Scientist: The target is a bacterial DUF1833 domain-containing protein, or possibly one domain of it: MRSVHTQVSALLNEEAIPYTLEEGVFVVDQIRDTVRFTTRITTDFFNGRIQTLIVDTSAPLVQVQTLGPDTSGGSPSLQPCEREQVYALVSLLNPITELLGSLSFDSATATINHTWRVPIPATLDQKTFSTVVNAGLNSIDVCRPELVAVASGEKTATAALLKLISPRAQTDGDAHAFSA

The starting design is a 68-residue minibinder: SLEEKIEKIIEELKKENGEDSEVLLLIRDDPPLKVAGILLSKDKKVKQFILIANEDGSEIKVYEFGAN

Folding the sequences together gives this model.
């Protein structure tokens, strides 16, 4: 019986992705444009076969966070109405994009999280693994600038949603619409 | 059938993105039928798409995810 951890570590090594293994969780830190993304990879499995690949990616919404207790309470990083707009954007996105993962906002740490549970109907191969990990990172990387804009009060949640989600016109069986 | 409509839409998305484009992943959930997928275009750009059918399958809404 092949260890599931051996399967996942082999896939990460093939990509030359450095990781730490912490109680069954593979942890990957990556820097993109000065932002630190932390990805946590786990699995559900049966009889040594990975059934679900679980990818959790987190990133901060602000450059600097205050982590200690405040004498006056509350974090100074976000105002209550700006927090409401961050939650609003998450709530608007999730129903549309949930098969590509779900966002959640941790207001205490000003951290946005993306959780993606991907069913694996056959053997998990390198191409699928790489695709899922990269797309999970891309999902939060694409959303983060709009979430920052909403958190800062520069945009409403609705304006940010319209930037992130583009409906396609006349796709229901119309081949001419695609060729135009 | 609804499955045939979904397959046609996915083939049209592939065609838009080049002869050598490839669907890297498809995920399905129902009811109502939803399909999400990842397409690698000829120019090596990743596109994420979502198809959502209404309850009777008469209409499929197609969305692209990500800033353009």
């Amino acid at each position: 019986m092949r260890s599931v951890h051996t399967q996942v570590s082999a896939l990460l090594n093939e990509e030359a992705i450095p990781y730490t293994l912490e109680e069954g969780v593979f942890v990957v830190d990556q820097i993109r444009d000065t932002v630190r993304f932390t990805t946590r990879i786990t699995t559900d499995f049966f009889n040594g076969r990975i059934q679900t690949l679980i990818v959790d990616t987190s990133a901060p919404l602000v450059q600097v966070q205050t982590l200690g207790p405040d004498t006056s309470g509350g974090s100074p990083s976000l105002q209550p109405c700006e927090r409401e707009q961050v939650y609003a954007l998450v709530s608007l996105l999730n129903p549309i994009t949930e098969l590509l993962g779900s966002l959640s906002f941790d207001s205490a740490t000003a951290t946005i999280n993306h959780t993606w549970r991907v069913p694996i109907p056959a053997t998990l191969d390198q191409k699928t693994f790489s695709t899922v990990v990269n797309a999970g990172l891309n999902s939060i990387d694409v959303c983060r600038p709009e979430l920052v804009a909403v958190a800062s009060g520069e945009k409403t949640a609705t304006a940010a949603l319209l930037k992130l989600i583009s409906p396609r016109a006349q796709t229901d069986g119309d081949a001419h619409a695609f060729s135009a | 059938s609804l499955e045939e409509k979904i397959e046609k839409i996915i083939e049209e998305l592939k065609k838009e993105n080049g002869e050598d484009s490839e669907v890297l992943l498809l995920i399905r959930d129902d009811p109502p039928l939803k399909v999400a997928g990842i397409l690698l275009s000829k120019d090596k750009k990743v596109k994420q798409f979502i198809l959502i059918a209404n309850e009777d399958g008469s209409e499929i809404k197609v969305y692209e995810f990500g800033a353009n």

Where does it sit?

Colleague: Its sheet lies against target L99, L100, W116 and the helix bearing T131 and S139, while its fourth strand pairs with the target backbone from L164 to R168. All structures and binding effects here are computed estimates, not measurements.

Scientist: The first trial is Q48K. Binder Q48 packs on target L100 and hydrogen-bonds to N138 and S139. Is the prediction better, worse or a tie?

Colleague: Far worse, with no reliable pose. Lysine cannot accept hydrogen bonds as glutamine does, and probably brings charge into a sheltered spot.

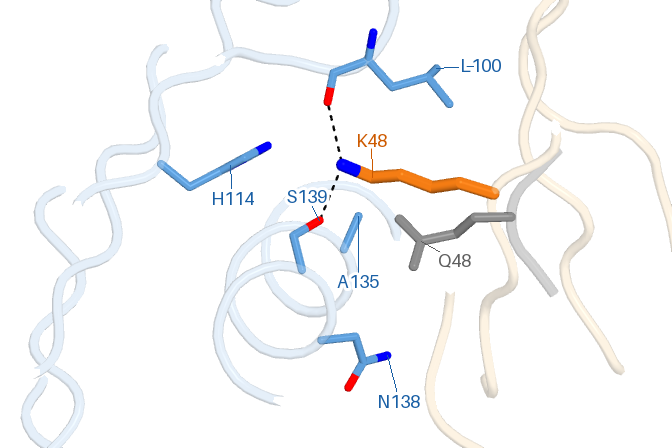
Q48K near target L100, N138 and S139, with the old side chain gray, the new one orange and target residues blue. Dashes in these pictures mark polar contacts in a single prediction; the text follows the consensus of the predictions, so the two can differ.

Scientist: In A36K/S58N, binder A36 rests on target L99 and L100, while S58 has no lasting contact. Does predicted binding strengthen or weaken?

Colleague: It weakens sharply, and placement becomes uncertain. A long, charged residue against two leucines is the likelier cause, though neither mutation is tested alone.

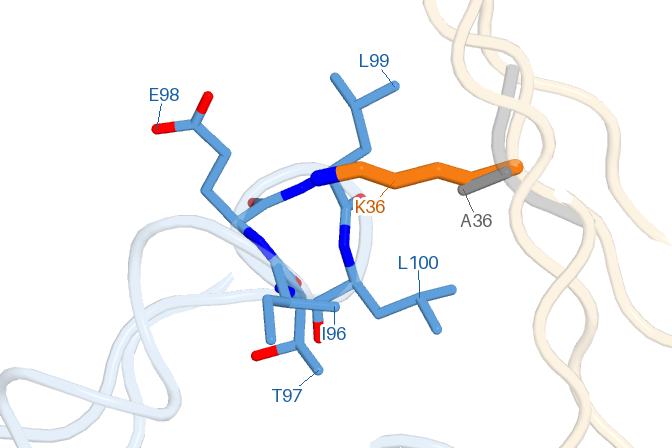
A36K, overlaid on the earlier pose, near target L99 and L100.

Scientist: Binder Y63 packs against target I96, I165 and P167. Does Y63S change the modelled hold?

Colleague: Yes, it loses much of its hold and has no dependable pose. Serine is presumably too small and polar to cover that hydrophobic patch.

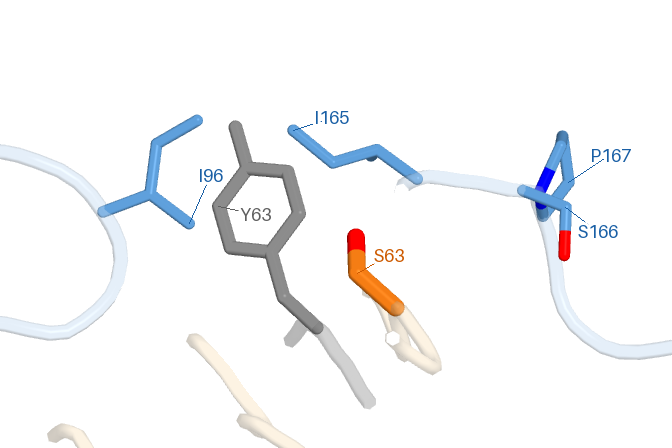
Y63S near target I96, I165 and P167.

Scientist: Binder I27 leans on target W116. Is I27A predicted to outperform the start?

Colleague: No, it underperforms, and its pose is uncertain. Alanine probably cannot reach the tryptophan ring.

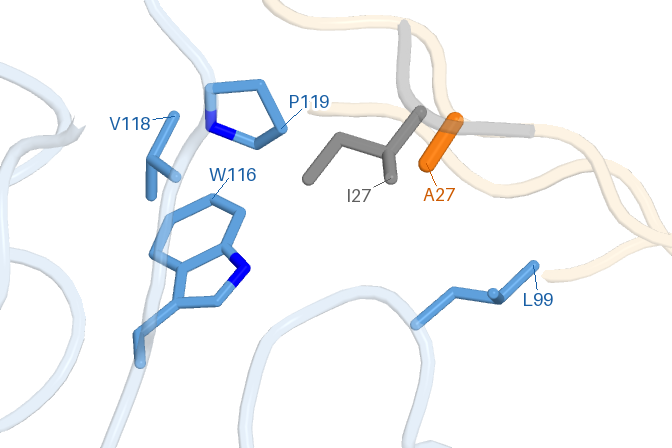
I27A near target L99 and W116.

Scientist: In G37A/F65L, binder G37 grazes target L100, and F65 packs on T97, S139, C143 and I165. How would you tag the prediction?

Colleague: Better, so this becomes the current lead. The pose shifts: A37 packs on target L99 and L100, and L65 on V142. Binder R28 takes over the salt bridge to target E98 from K34, and binder I27 leaves W116. The added methyl and smaller hydrophobe may seat the sheet better, but their contributions cannot be separated.

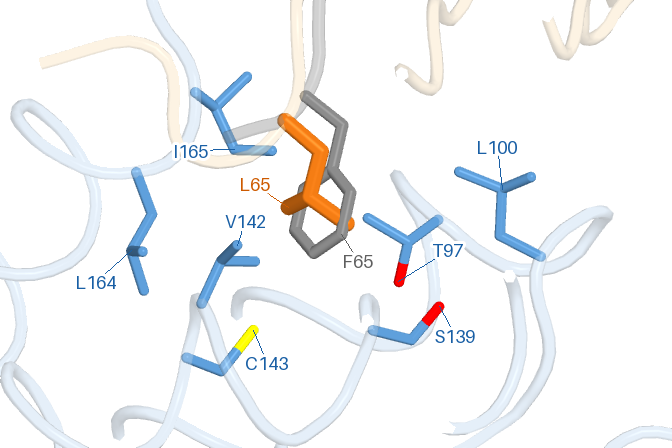
F65L near target T97, V142, C143 and I165.

Scientist: Binder E59 sits in a loop without a stable target contact. Is E59K expected to strengthen or weaken binding?

Colleague: Strengthen it, and the mutation joins the current lead. K59 makes no stable contact either, though binder I50 gains packing on target I96 and T97. The contacts don't show why.

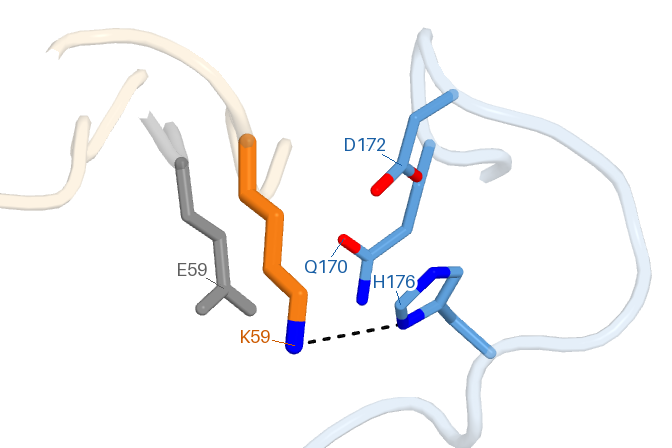
E59K near target Q170, D172 and H176.

Scientist: Take E22L/Q48R. Binder E22 forms a salt bridge with target K127, and Q48 hydrogen-bonds to N138, S139 and now the A135 backbone. Does the modelled hold change?

Colleague: It loosens greatly, leaving no trustworthy pose. Losing the charge pair could matter, as could forcing arginine into glutamine's place.

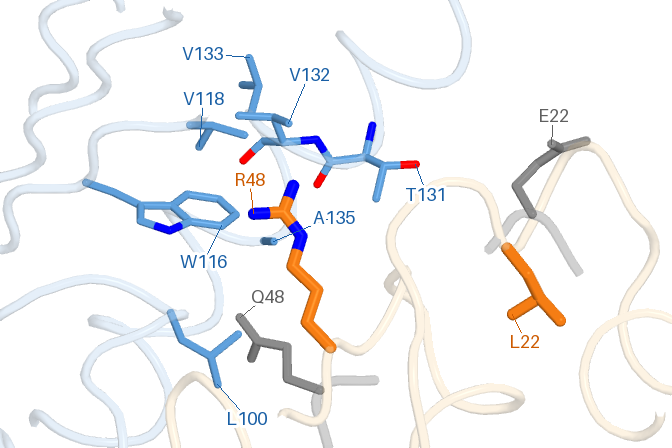
E22L/Q48R, overlaid on the earlier pose, near target L100, T131 and A135.

Scientist: Binder R28 pairs with target E98 and packs on L99, while D30 has no regular partner. Is R28K/D30S predicted to beat the current lead?

Colleague: No, it is on par, so the lead stays. K28 keeps both interactions, as suits another long, positive side chain, and S30 stays unengaged.

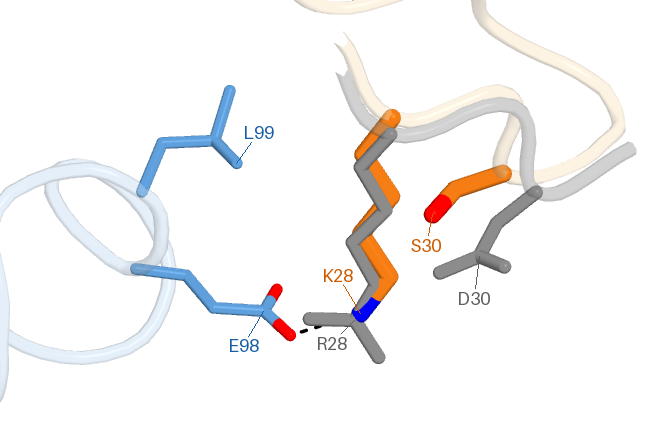
R28K/D30S near target E98 and L99.

Scientist: For I27K/A37V, binder I27 now only brushes target L99, and A37 sits on L99 and L100. Better, worse or tied?

Colleague: A predicted tie, so neither is kept. Both new residues retain those contacts, with small packing changes nearby. Position 27 probably tolerates lysine because it has left target W116.

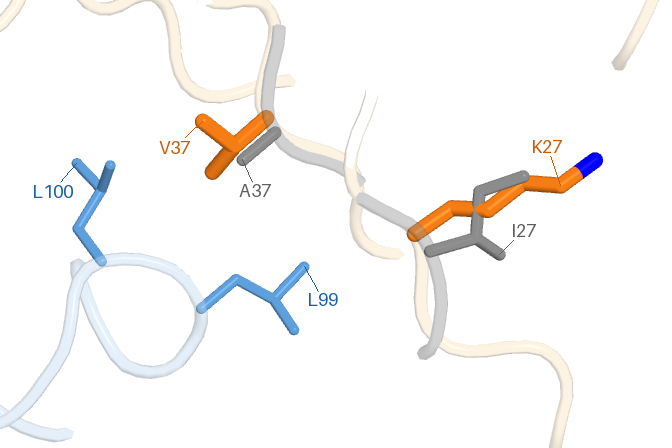
I27K/A37V near target L99 and L100.

Scientist: In A37V/Y63W, binder A37 lies on those same leucines and Y63 on target I165, S166 and P167. Stronger or weaker predicted binding?

Colleague: Much weaker, although both keep their partners, so the contacts explain little. Valine was tolerated alongside I27K, which casts suspicion on tryptophan's bulk without isolating it.

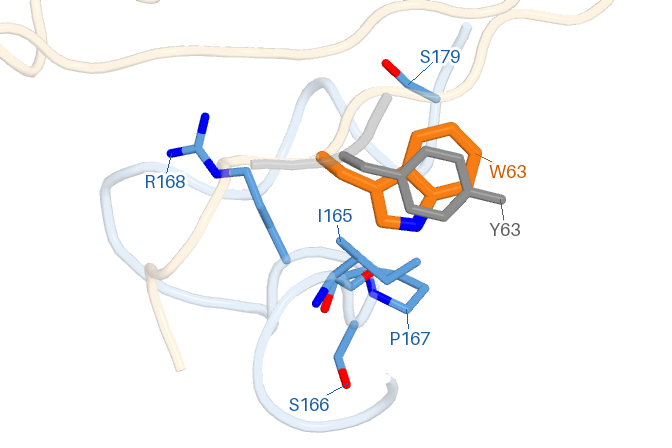
Y63W near target I165, S166 and P167.

Scientist: Binder L39 packs on target L100, W116 and T131, while K59 has no fixed partner. With L39K/K59L, does the modelled hold differ?

Colleague: Yes, it is far poorer, with no convincing pose. Burying lysine in that largely hydrophobic patch seems costly, but the trial also removes the favorable K59.

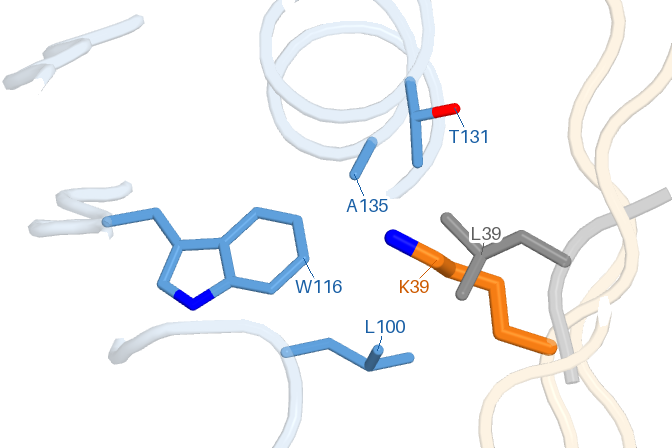
L39K near target L100, W116 and T131.

Scientist: Q48K/A67L changes binder Q48, with its bonds to target A135, N138 and S139, and A67, which skims S166. Is it predicted to outperform the current lead?

Colleague: No, it falls far short and cannot be placed reliably. Q48K alone did likewise on the starting design, so it may suffice to explain this.

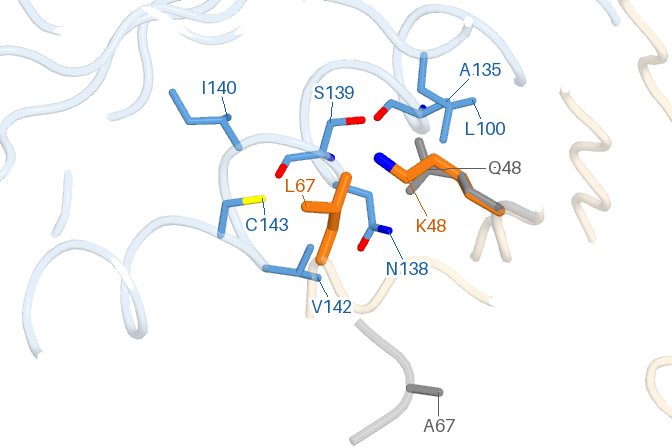
Q48K/A67L, overlaid on the earlier pose, near target L100, N138, S139 and V142.

Scientist: In L26T/K61L, binder L26 packs on target L99, and K61 just reaches Q170. Which tag does the prediction get?

Colleague: Far worse. L61 packs on target Q170, but T26 hardly meets L99. The shorter, more polar threonine may give up more than the new leucine adds.

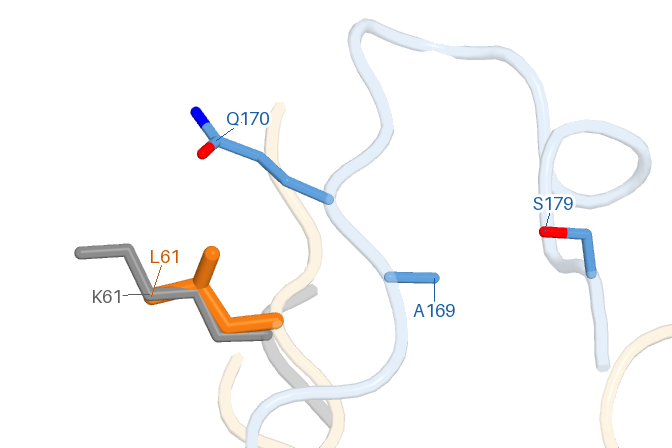
K61L near target A169 and Q170.

Scientist: Consider E16Q/Q48T. Binder E16 forms a salt bridge with target R168, and Q48 bonds to A135, N138 and S139. Should binding strengthen or weaken?

Colleague: It is predicted to weaken greatly. Q16 hydrogen-bonds to target R168 without the charge pairing. T48 still packs on L100 but loses the hydrogen bonds, probably through lack of reach. Either change could contribute.

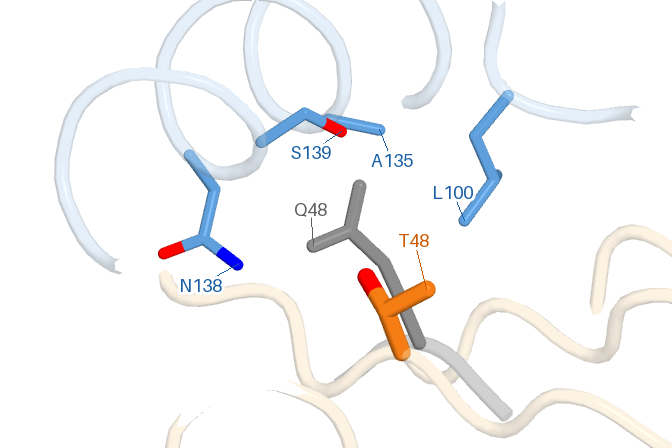
Q48T near target L100, A135, N138 and S139.

Scientist: E16W/R28Y replaces binder residues that form salt bridges with target R168 and E98. Any difference in modelled hold?

Colleague: Not really, and the lead stays. The pose shifts, and Y28 makes no lasting contact. W16 packs on target R168 and F178, and binder E12 and L13 also reach F178. That packing may offset the lost bridges.

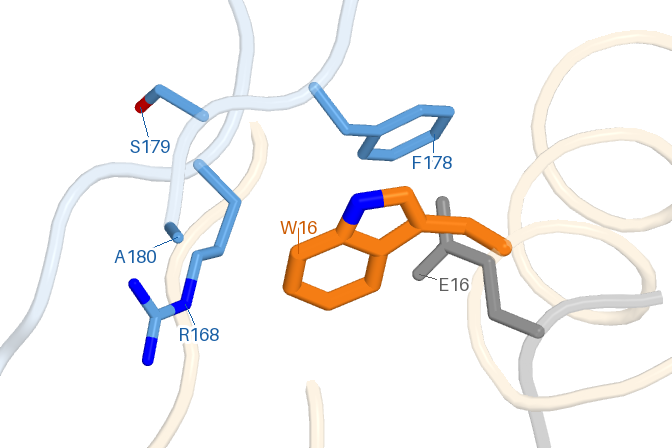
E16W near target R168 and F178.

Scientist: In E22Q/L26K, binder E22 pairs with target K127 and L26 rests on L99. Is it predicted to surpass the current lead?

Colleague: No, it trails badly. Q22 packs on target K127 and hydrogen-bonds to T131, but the salt bridge is gone. K26 still meets L99, while binder V35 loses it. Both the missing charge pair and a new charge beside leucine are plausible causes.

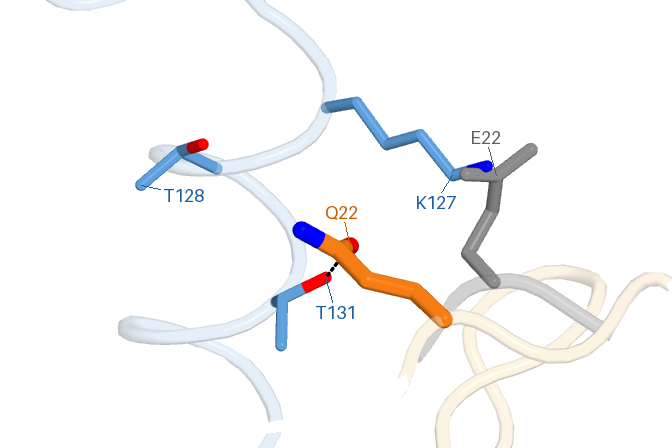
E22Q near target K127 and T131.

Scientist: For I9H/L65A, binder I9 packs on target T171 and L65 on V142. Is the prediction better, worse or level?

Colleague: Far worse, without a settled pose. Alanine probably leaves a gap at target V142, and histidine may disturb packing around the binder's helix. The two effects are not separated.

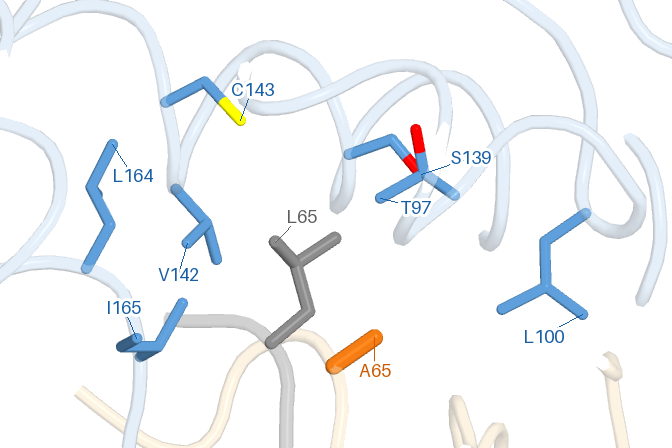
L65A near target V142, C143 and I165.

Scientist: Which design comes out best overall?

Colleague: The one carrying G37A/F65L/E59K, predicted to bind far better than the start, with a confidently modelled interface: SLEEKIEKIIEELKKENGEDSEVLLLIRDDPPLKVAAILLSKDKKVKQFILIANEDGSKIKVYELGAN

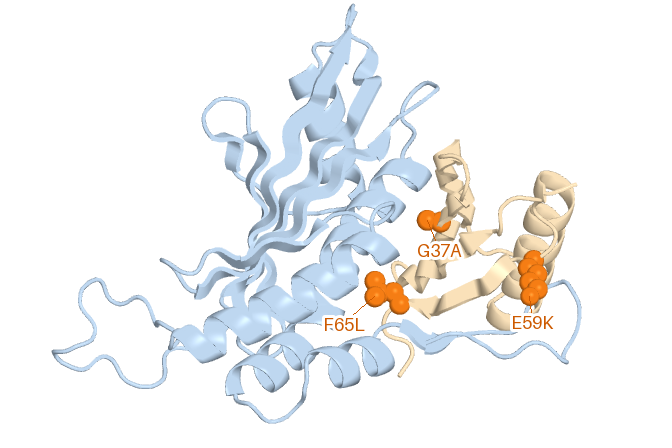
The final complex, with the target pale blue, the binder pale orange and side chains that differ from the start as orange spheres.

Scientist: So what does this target want from a binder?

Colleague: The predictions favor an edge strand, binder 62 to 66, paired with the target backbone, next to a hydrophobic sheet face. Binder L26, A37 and L39 cover target L99, L100 and W116. Y63 covers target I165 and P167, where variants with serine or tryptophan fare badly, and L65 meets V142. Position 48 favors glutamine for its bonds to target A135, N138 and S139; every variant replacing it is far worse.

Around the rim, the predictions favor lysine over glutamate at binder 59, for unclear reasons, and appear to favor glutamate at 22, opposite target K127. The salt bridges from binder 16 and 28 seem replaceable when other packing compensates. Avoid charge on the hydrophobic face and shrinking the side chains that cover it, bearing in mind that much of this evidence comes from paired mutations.